Side-chain changes in a nanobody against a BON domain-containing protein

An alanine, leaving a low spot among the larger side chains of a helix, marks the centre of the site considered here on a BON domain-containing protein from Paracoccaceae. All structures are models, and the effect of each change on binding is computed rather than measured.

Target sequence: MKKPIETPRNPMAAAPVNPPLVQPTDSALTGRVRQAIDGDGRLAGQNVTVAVRQGCVMLTGAVSKEFLRLLADARAGGVPGVLVVMNQLGVLQEGPMRQGPV

Starting nanobody (VHH) sequence: QVQLVESVGGLVQPGDSLRLSCAASGPSFYLYDMAWFRQVPGKEREFVSHISRDGSTKYADSVEGRFTISRDSAKRTVYLQMNTLAPEDTAAYYCAAGFRDDDGPISEDEIDSWGQGTLVTVSS

Predicted starting complex, target first:
Amino acid sequence: MKKPIETPRNPMAAAPVNPPLVQPTDSALTGRVRQAIDGDGRLAGQNVTVAVRQGCVMLTGAVSKEFLRLLADARAGGVPGVLVVMNQLGVLQEGPMRQGPV
Amino acid sequence: QVQLVESVGGLVQPGDSLRLSCAASGPSFYLYDMAWFRQVPGKEREFVSHISRDGSTKYADSVEGRFTISRDSAKRTVYLQMNTLAPEDTAAYYCAAGFRDDDGPISEDEIDSWGQGTLVTVSS
Repeated sequence: MKKPIETPRNPMAAAPVNPPLVQPTDSALTGRVRQAIDGDGRLAGQNVTVAVRQGCVMLTGAVSKEFLRLLADARAGGVPGVLVVMNQLGVLQEGPMRQGPV
Repeated sequence: QVQLVESVGGLVQPGDSLRLSCAASGPSFYLYDMAWFRQVPGKEREFVSHISRDGSTKYADSVEGRFTISRDSAKRTVYLQMNTLAPEDTAAYYCAAGFRDDDGPISEDEIDSWGQGTLVTVSS
């Protein structure tokens, strides 16, 4: 038993790829994320590297406090077009707390 | 900045309950302190409740025990459950978000984003 797919019309079903909605390029998103991070003076002087791939932002480098690691994440995630933030920032030792494996 | 949209408020009777929700945009919702403020027409906006990113909560004295703030990270939504409503609770309610490292009550100067506000009216 075959039903002609409601596609009795190949042409309608054959539109293989619509152009994507207008999306920022990875380069444009990188610039905007960089600006958002640089625009928060609390992150001044911190080592934050930004890479963007199809709306996924990867943050690498190191910051002096856990608060700053989370702040960089929040600033990146607030940029329109960012879908995911992959926070790979390290935190340098803070005060009395020791970080790292024993 | 996070974009915030409150649910529609309403007109209720004294003693009724109402739940407000606030939807947030963006992947870093879980990092923000979230808050509700309210403004009675002709008065200054006042703090209602606050939920920190670690889940701890604070309430204004006037609502403690009656209102409950909560958040759902999967839905990127914060809620205000308002029980035992009284005419004095009539106000425009605003969702707010801020990123801070302070454990004290959130203040307006720490808010990064505000919702548009939603009116709750409790009949007298």

Numbering is sequential along each chain and follows no antibody scheme. The alanine, target A74, has hydrophobic F67, L70 and L71 to one side, charged D73 and R75 beside it, and G77, G78 and V82 to V84 beyond. The starting binder meets this surface with P27, S28, L31 and Y32 of CDR1 and F99, D101 and D112 of CDR3, while its framework Q1 forms a backbone hydrogen bond with target G78.

The first mutant combines S56R in CDR2 with D102S in CDR3 and outperforms the starting design in silico. Neither position keeps a consistent contact with the target before or after, so the contacts do not explain the gain. Both changes enter the baseline, the best design so far, on which each new mutant is built.

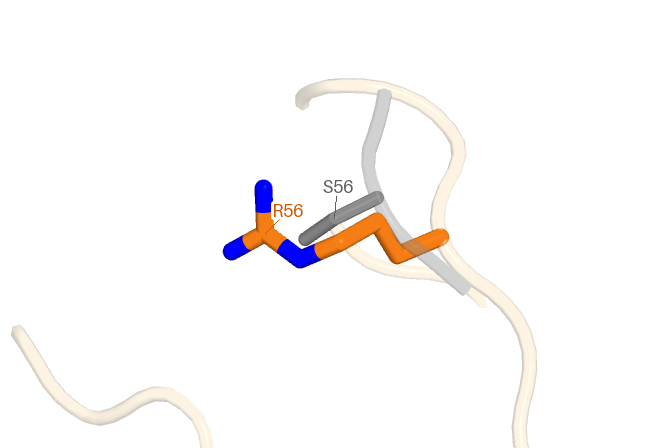
Binder S56R, with no target residue near enough to draw; close-ups show old side chains in gray, new ones in orange and target residues in blue. Here and below, any dashes link polar atoms that lie close in one sampled model; a bond that most other predictions lack is treated as absent in the text.

G26R, in CDR1, scores far below the baseline. The glycine only grazes target G77, and with arginine the binder cannot be placed reliably. There may be too little room for a long side chain, or the loop may need glycine's backbone freedom.

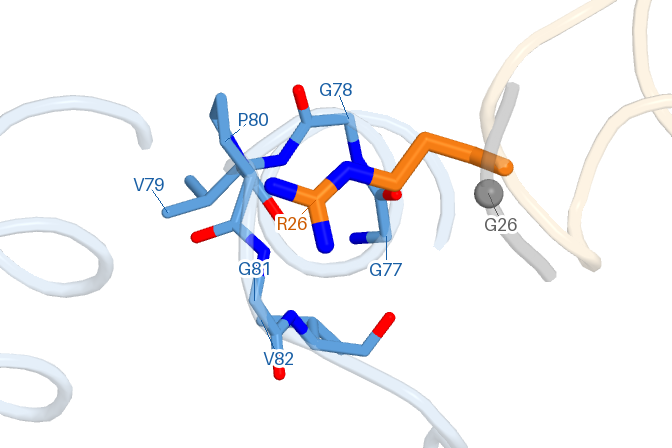
G26R overlaid on the baseline pose, with target G77 to V82.

D112H, in CDR3, is predicted to be very harmful. The aspartate forms a salt bridge with target R75, which histidine, lacking a negative charge, cannot replace. That loss plausibly explains why no dependable binding mode emerges.

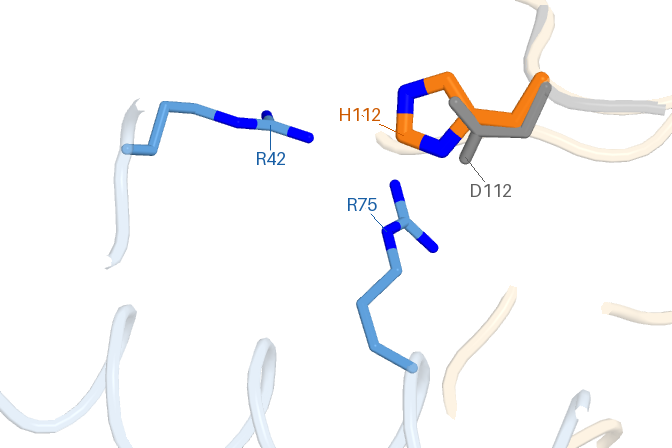
D112H overlaid on the baseline pose, with target R42 and R75.

With P27V in CDR1, the binder underperforms in silico. Proline rests against target G77, V82, L83 and V84; valine keeps the first three and adds a backbone hydrogen bond to G77. Elsewhere, binder D112 gains a salt bridge to target R42, while binder L31 loses target L70. The rigid proline may hold CDR1 where it reaches both hydrophobic patches.

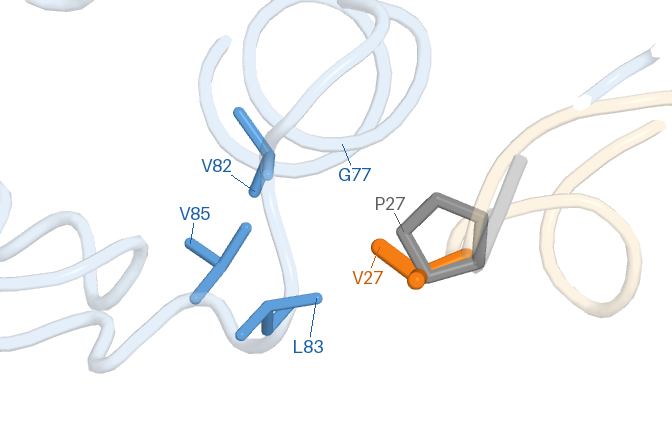
P27V with target G77, V82, L83 and V85, the old binder overlaid on the new pose.

The pair Y32Q and D112Y scores far below the baseline. Binder Y32 in CDR1 covers target A74 and, in this baseline, hydrogen bonds to its backbone, while binder D112 pairs with target R75. The mutant gives up both the ring at 32 and the charge at 112 and has no credible placement, but their shares of the loss cannot be separated.

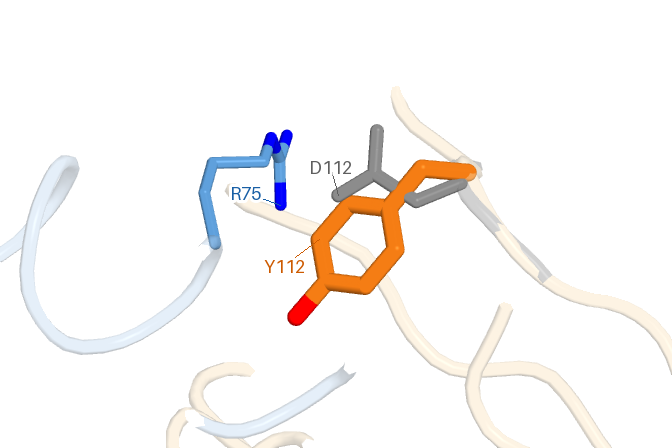
D112Y overlaid on the baseline pose, with target R75.

F99Y, in CDR3, is computed to be unfavorable. Phenylalanine lies against target F67, L70, L71 and A74. Tyrosine adds a hydrogen bond to the F67 backbone, but the binder shifts and this residue no longer touches A74. Accommodating a hydroxyl in this nonpolar patch seems to cost more than the bond returns.

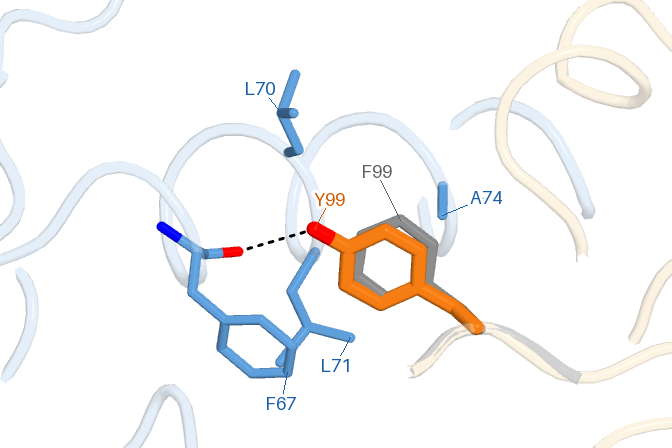
F99Y with target F67, L70, L71 and A74, the old binder overlaid on the new pose.

Together, Y30H in CDR1 and F99W in CDR3 underperform greatly in silico. Binder Y30 only brushes target D73, whereas F99 occupies the hydrophobic patch, and the mutant's position on the target is uncertain. Tryptophan may be too bulky, although the histidine could also be responsible.

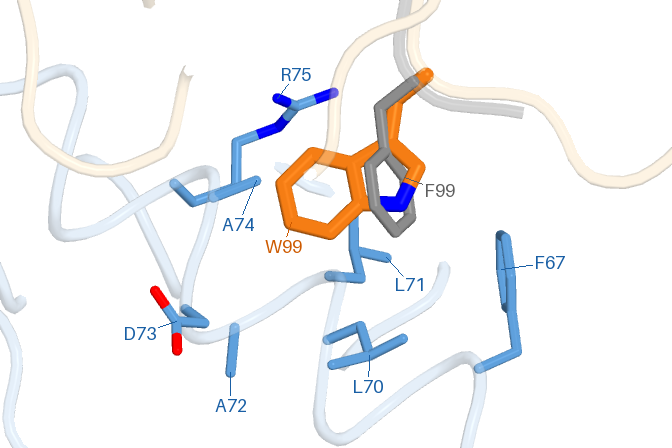
F99W overlaid on the baseline pose, with target F67 and L70 to R75.

Y32F alone is predicted to be strongly harmful. Phenylalanine retains the ring that covers target A74 and lacks only the hydroxyl, yet no reliable complex results. This suggests that the tyrosine's hydrogen bond to the A74 backbone helps to locate CDR1.

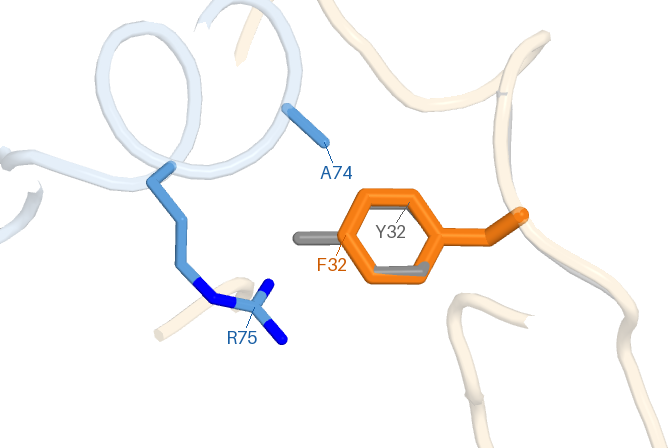
Y32F overlaid on the baseline pose, with target A74 and R75.

L31I, in CDR1, scores far below the baseline. Leucine sits against target L70, D73 and A74, and its isomer leaves the binder without a convincing placement. Since size and hydrophobicity hardly differ, shape is the likely cause.

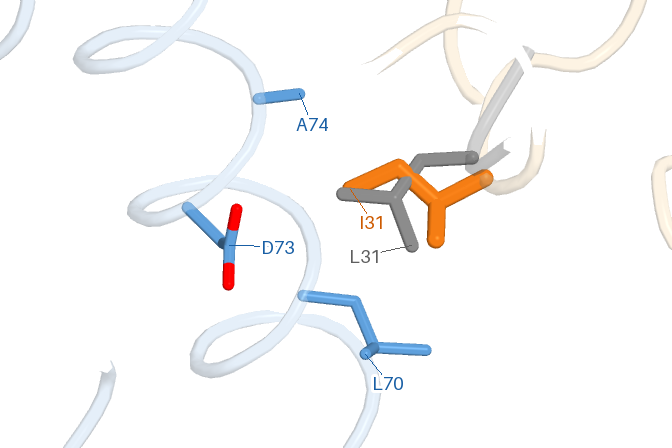
L31I with target L70, D73 and A74.

Combining S28H with Y32F in CDR1 is computed to be highly unfavorable. The serine hydrogen bonds to the backbone of target D73 and touches G77; the mutant's contacts cannot be assigned with confidence. Because Y32F alone has a similarly large effect, this says little about histidine at 28.

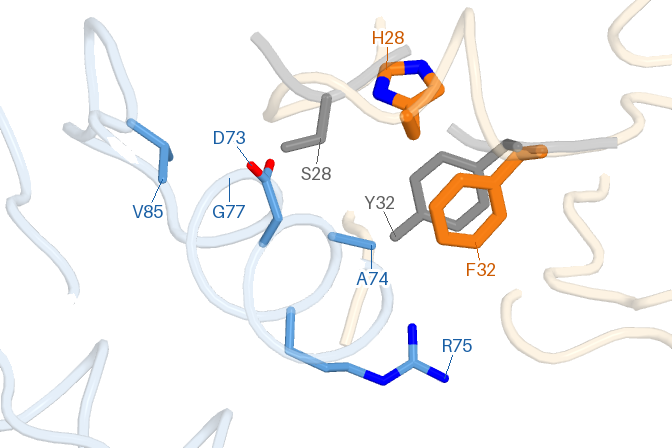
S28H and Y32F with target D73, A74, R75, G77 and V85.

F99L outperforms the baseline in silico. Leucine keeps target F67, L71 and A74 while giving up L70, and binder D101 gains a salt bridge to target K65. A smaller nonpolar side chain may settle more easily against the helix, consistent with the tyrosine and tryptophan mutants. F99L joins the baseline.

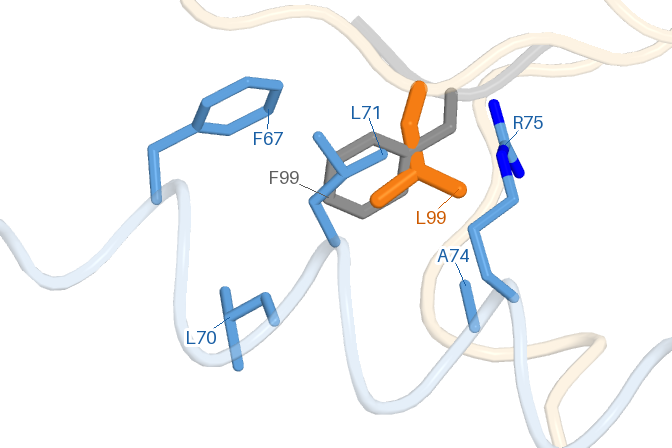
F99L with target F67, L70, L71, A74 and R75.

Next to it in CDR3, R100S is predicted to be harmful. Both residues merely skim target F67, and the losses appear in CDR1: binder P27 parts from target L83 and V84, and binder S28 loses its bond to the target D73 backbone. The arginine may support the binder's orientation indirectly.

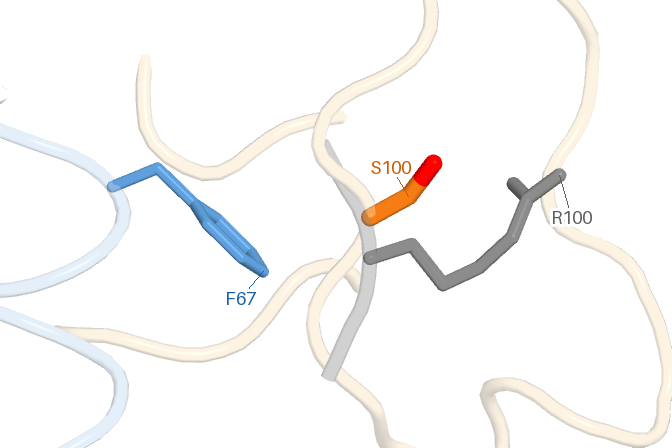
R100S with target F67.

Y30E, in CDR1, scores far below the baseline. The tyrosine makes only marginal contact with target D73, but glutamate would bring a second negative charge near that aspartate. Repulsion is a reasonable explanation for the lack of a well-defined complex.

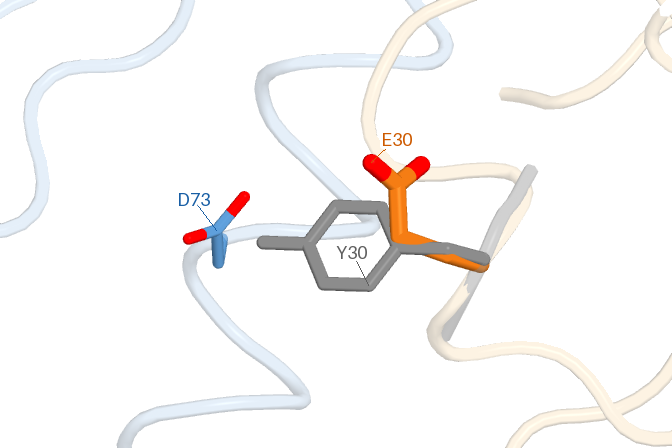
Y30E overlaid on the baseline pose, with target D73.

Y30K, with the opposite charge, also underperforms in silico, though less severely. Lysine forms no lasting contact with target D73 or anything else on the target. Complementary charge alone is apparently insufficient, and the tyrosine may help to shape the loop.

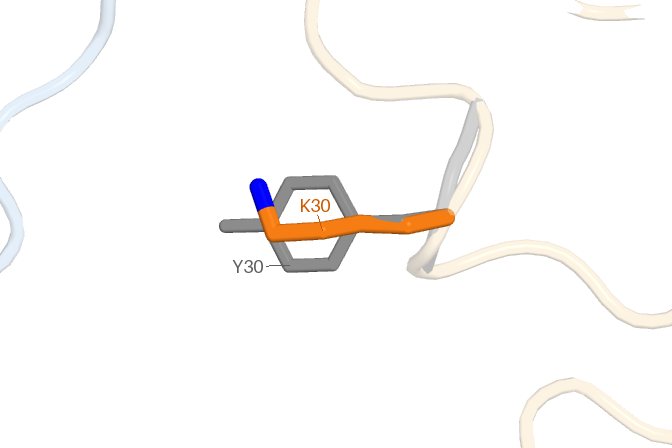
Y30K, the old binder overlaid on the new pose, with no target residue near enough to draw.

The double change S28H and Y30R is predicted to be very harmful. In this baseline, binder S28 hydrogen bonds to both the backbone and side chain of target D73 and touches A74, with binder Y30 at the edge of D73. The mutant cannot be positioned reliably, and either change could account for that.

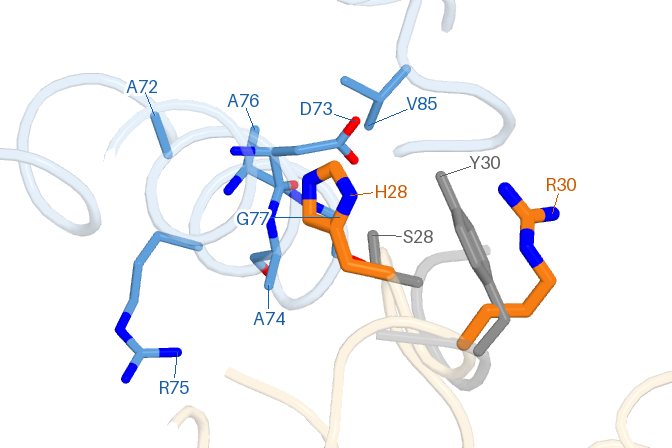
S28H and Y30R overlaid on the baseline pose, with target A72 to G77 and V85.

S28V on its own is computed to be highly unfavorable. Valine removes the hydroxyl available to bond with target D73 and adds bulk close to the helix, and no trustworthy arrangement is found. The position appears to need a small polar side chain.

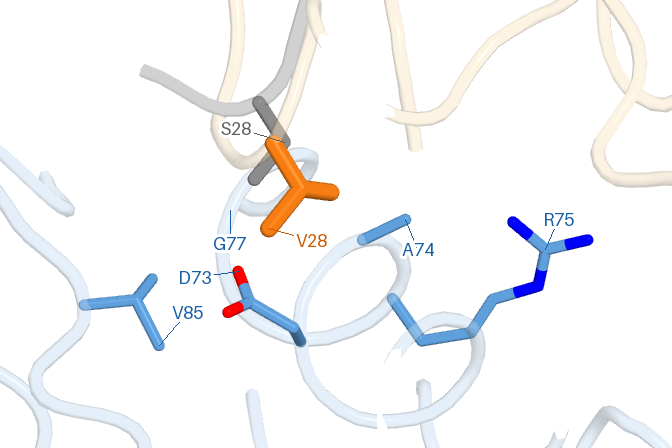
S28V overlaid on the baseline pose, with target D73, A74, R75, G77 and V85.

L31V scores above the baseline. Valine keeps leucine's contacts with target L70, D73 and A74. Binder Y30 now leans on target D73 and CDR2 residue R53 reaches target L70, although binder S28 loses target A74. Valine and isoleucine both branch near the backbone, so branching alone cannot explain L31I; the shorter valine may let its neighbours approach the helix. L31V is carried forward.

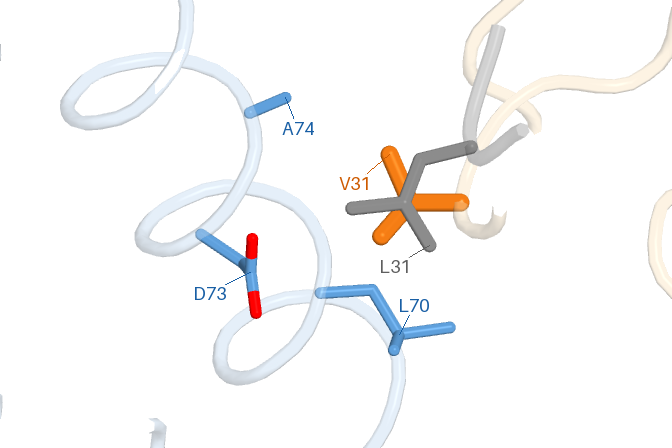
L31V with target L70, D73 and A74.

L99Y with D101I, both in CDR3, underperforms greatly in silico. In this baseline, binder L99 touches target L71 and A74 and binder D101 lies against target F67, whereas the mutant has no dependable binding mode. The result agrees with F99Y, but the part played by isoleucine is not isolated.

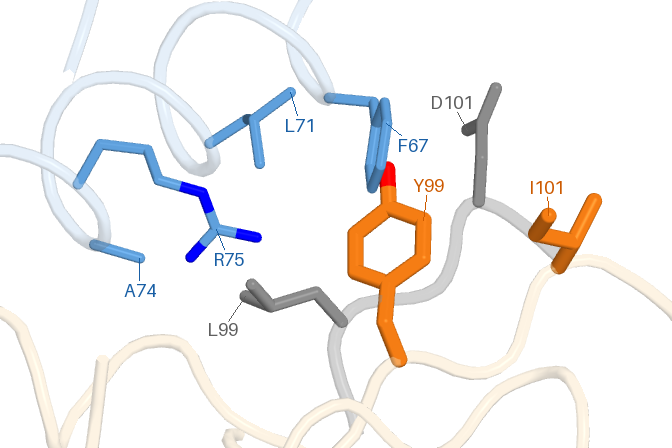
L99Y and D101I overlaid on the baseline pose, with target F67, L71, A74 and R75.

The best design overall carries L31V, S56R, F99L and D102S. It scores far above the starting design, and its interface is predicted with moderate confidence.

Final sequence: QVQLVESVGGLVQPGDSLRLSCAASGPSFYVYDMAWFRQVPGKEREFVSHISRDGRTKYADSVEGRFTISRDSAKRTVYLQMNTLAPEDTAAYYCAAGLRDSDGPISEDEIDSWGQGTLVTVSS

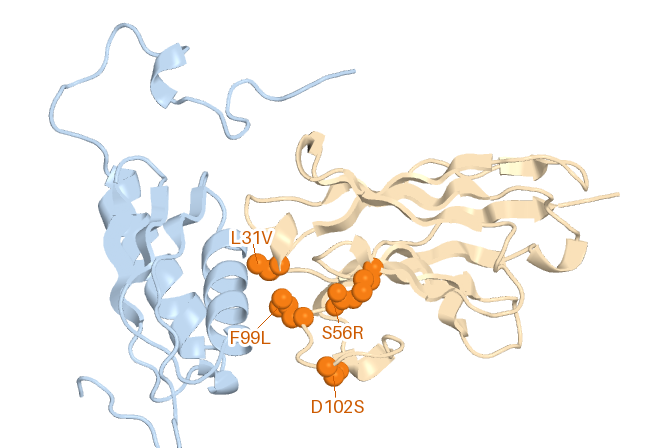
The final complex, with the target in pale blue, the binder in pale orange and side chains that differ from the start as orange spheres.

The predictions favor a binder that fits closely around target A74, largely through CDR1. There they favor proline at 27 against target G77 and V82 to V84, serine at 28 and tyrosine at 30 hydrogen bonding to target D73, compact valine at 31 against target L70, D73 and A74, and tyrosine, with its hydroxyl, at 32 over A74. In CDR3 they favor leucine at 99 against target L71 and A74, arginine at 100, and a negative charge at 112 opposite target R75. Binder R53 and D101 complete the interface at target L70 and F67, respectively, while S56R and D102S are supported only as a pair. The predictions argue against arginine at 26, valine at 27 or 28, either charge at 30, isoleucine at 31, phenylalanine at 32, and larger or more polar rings at 99.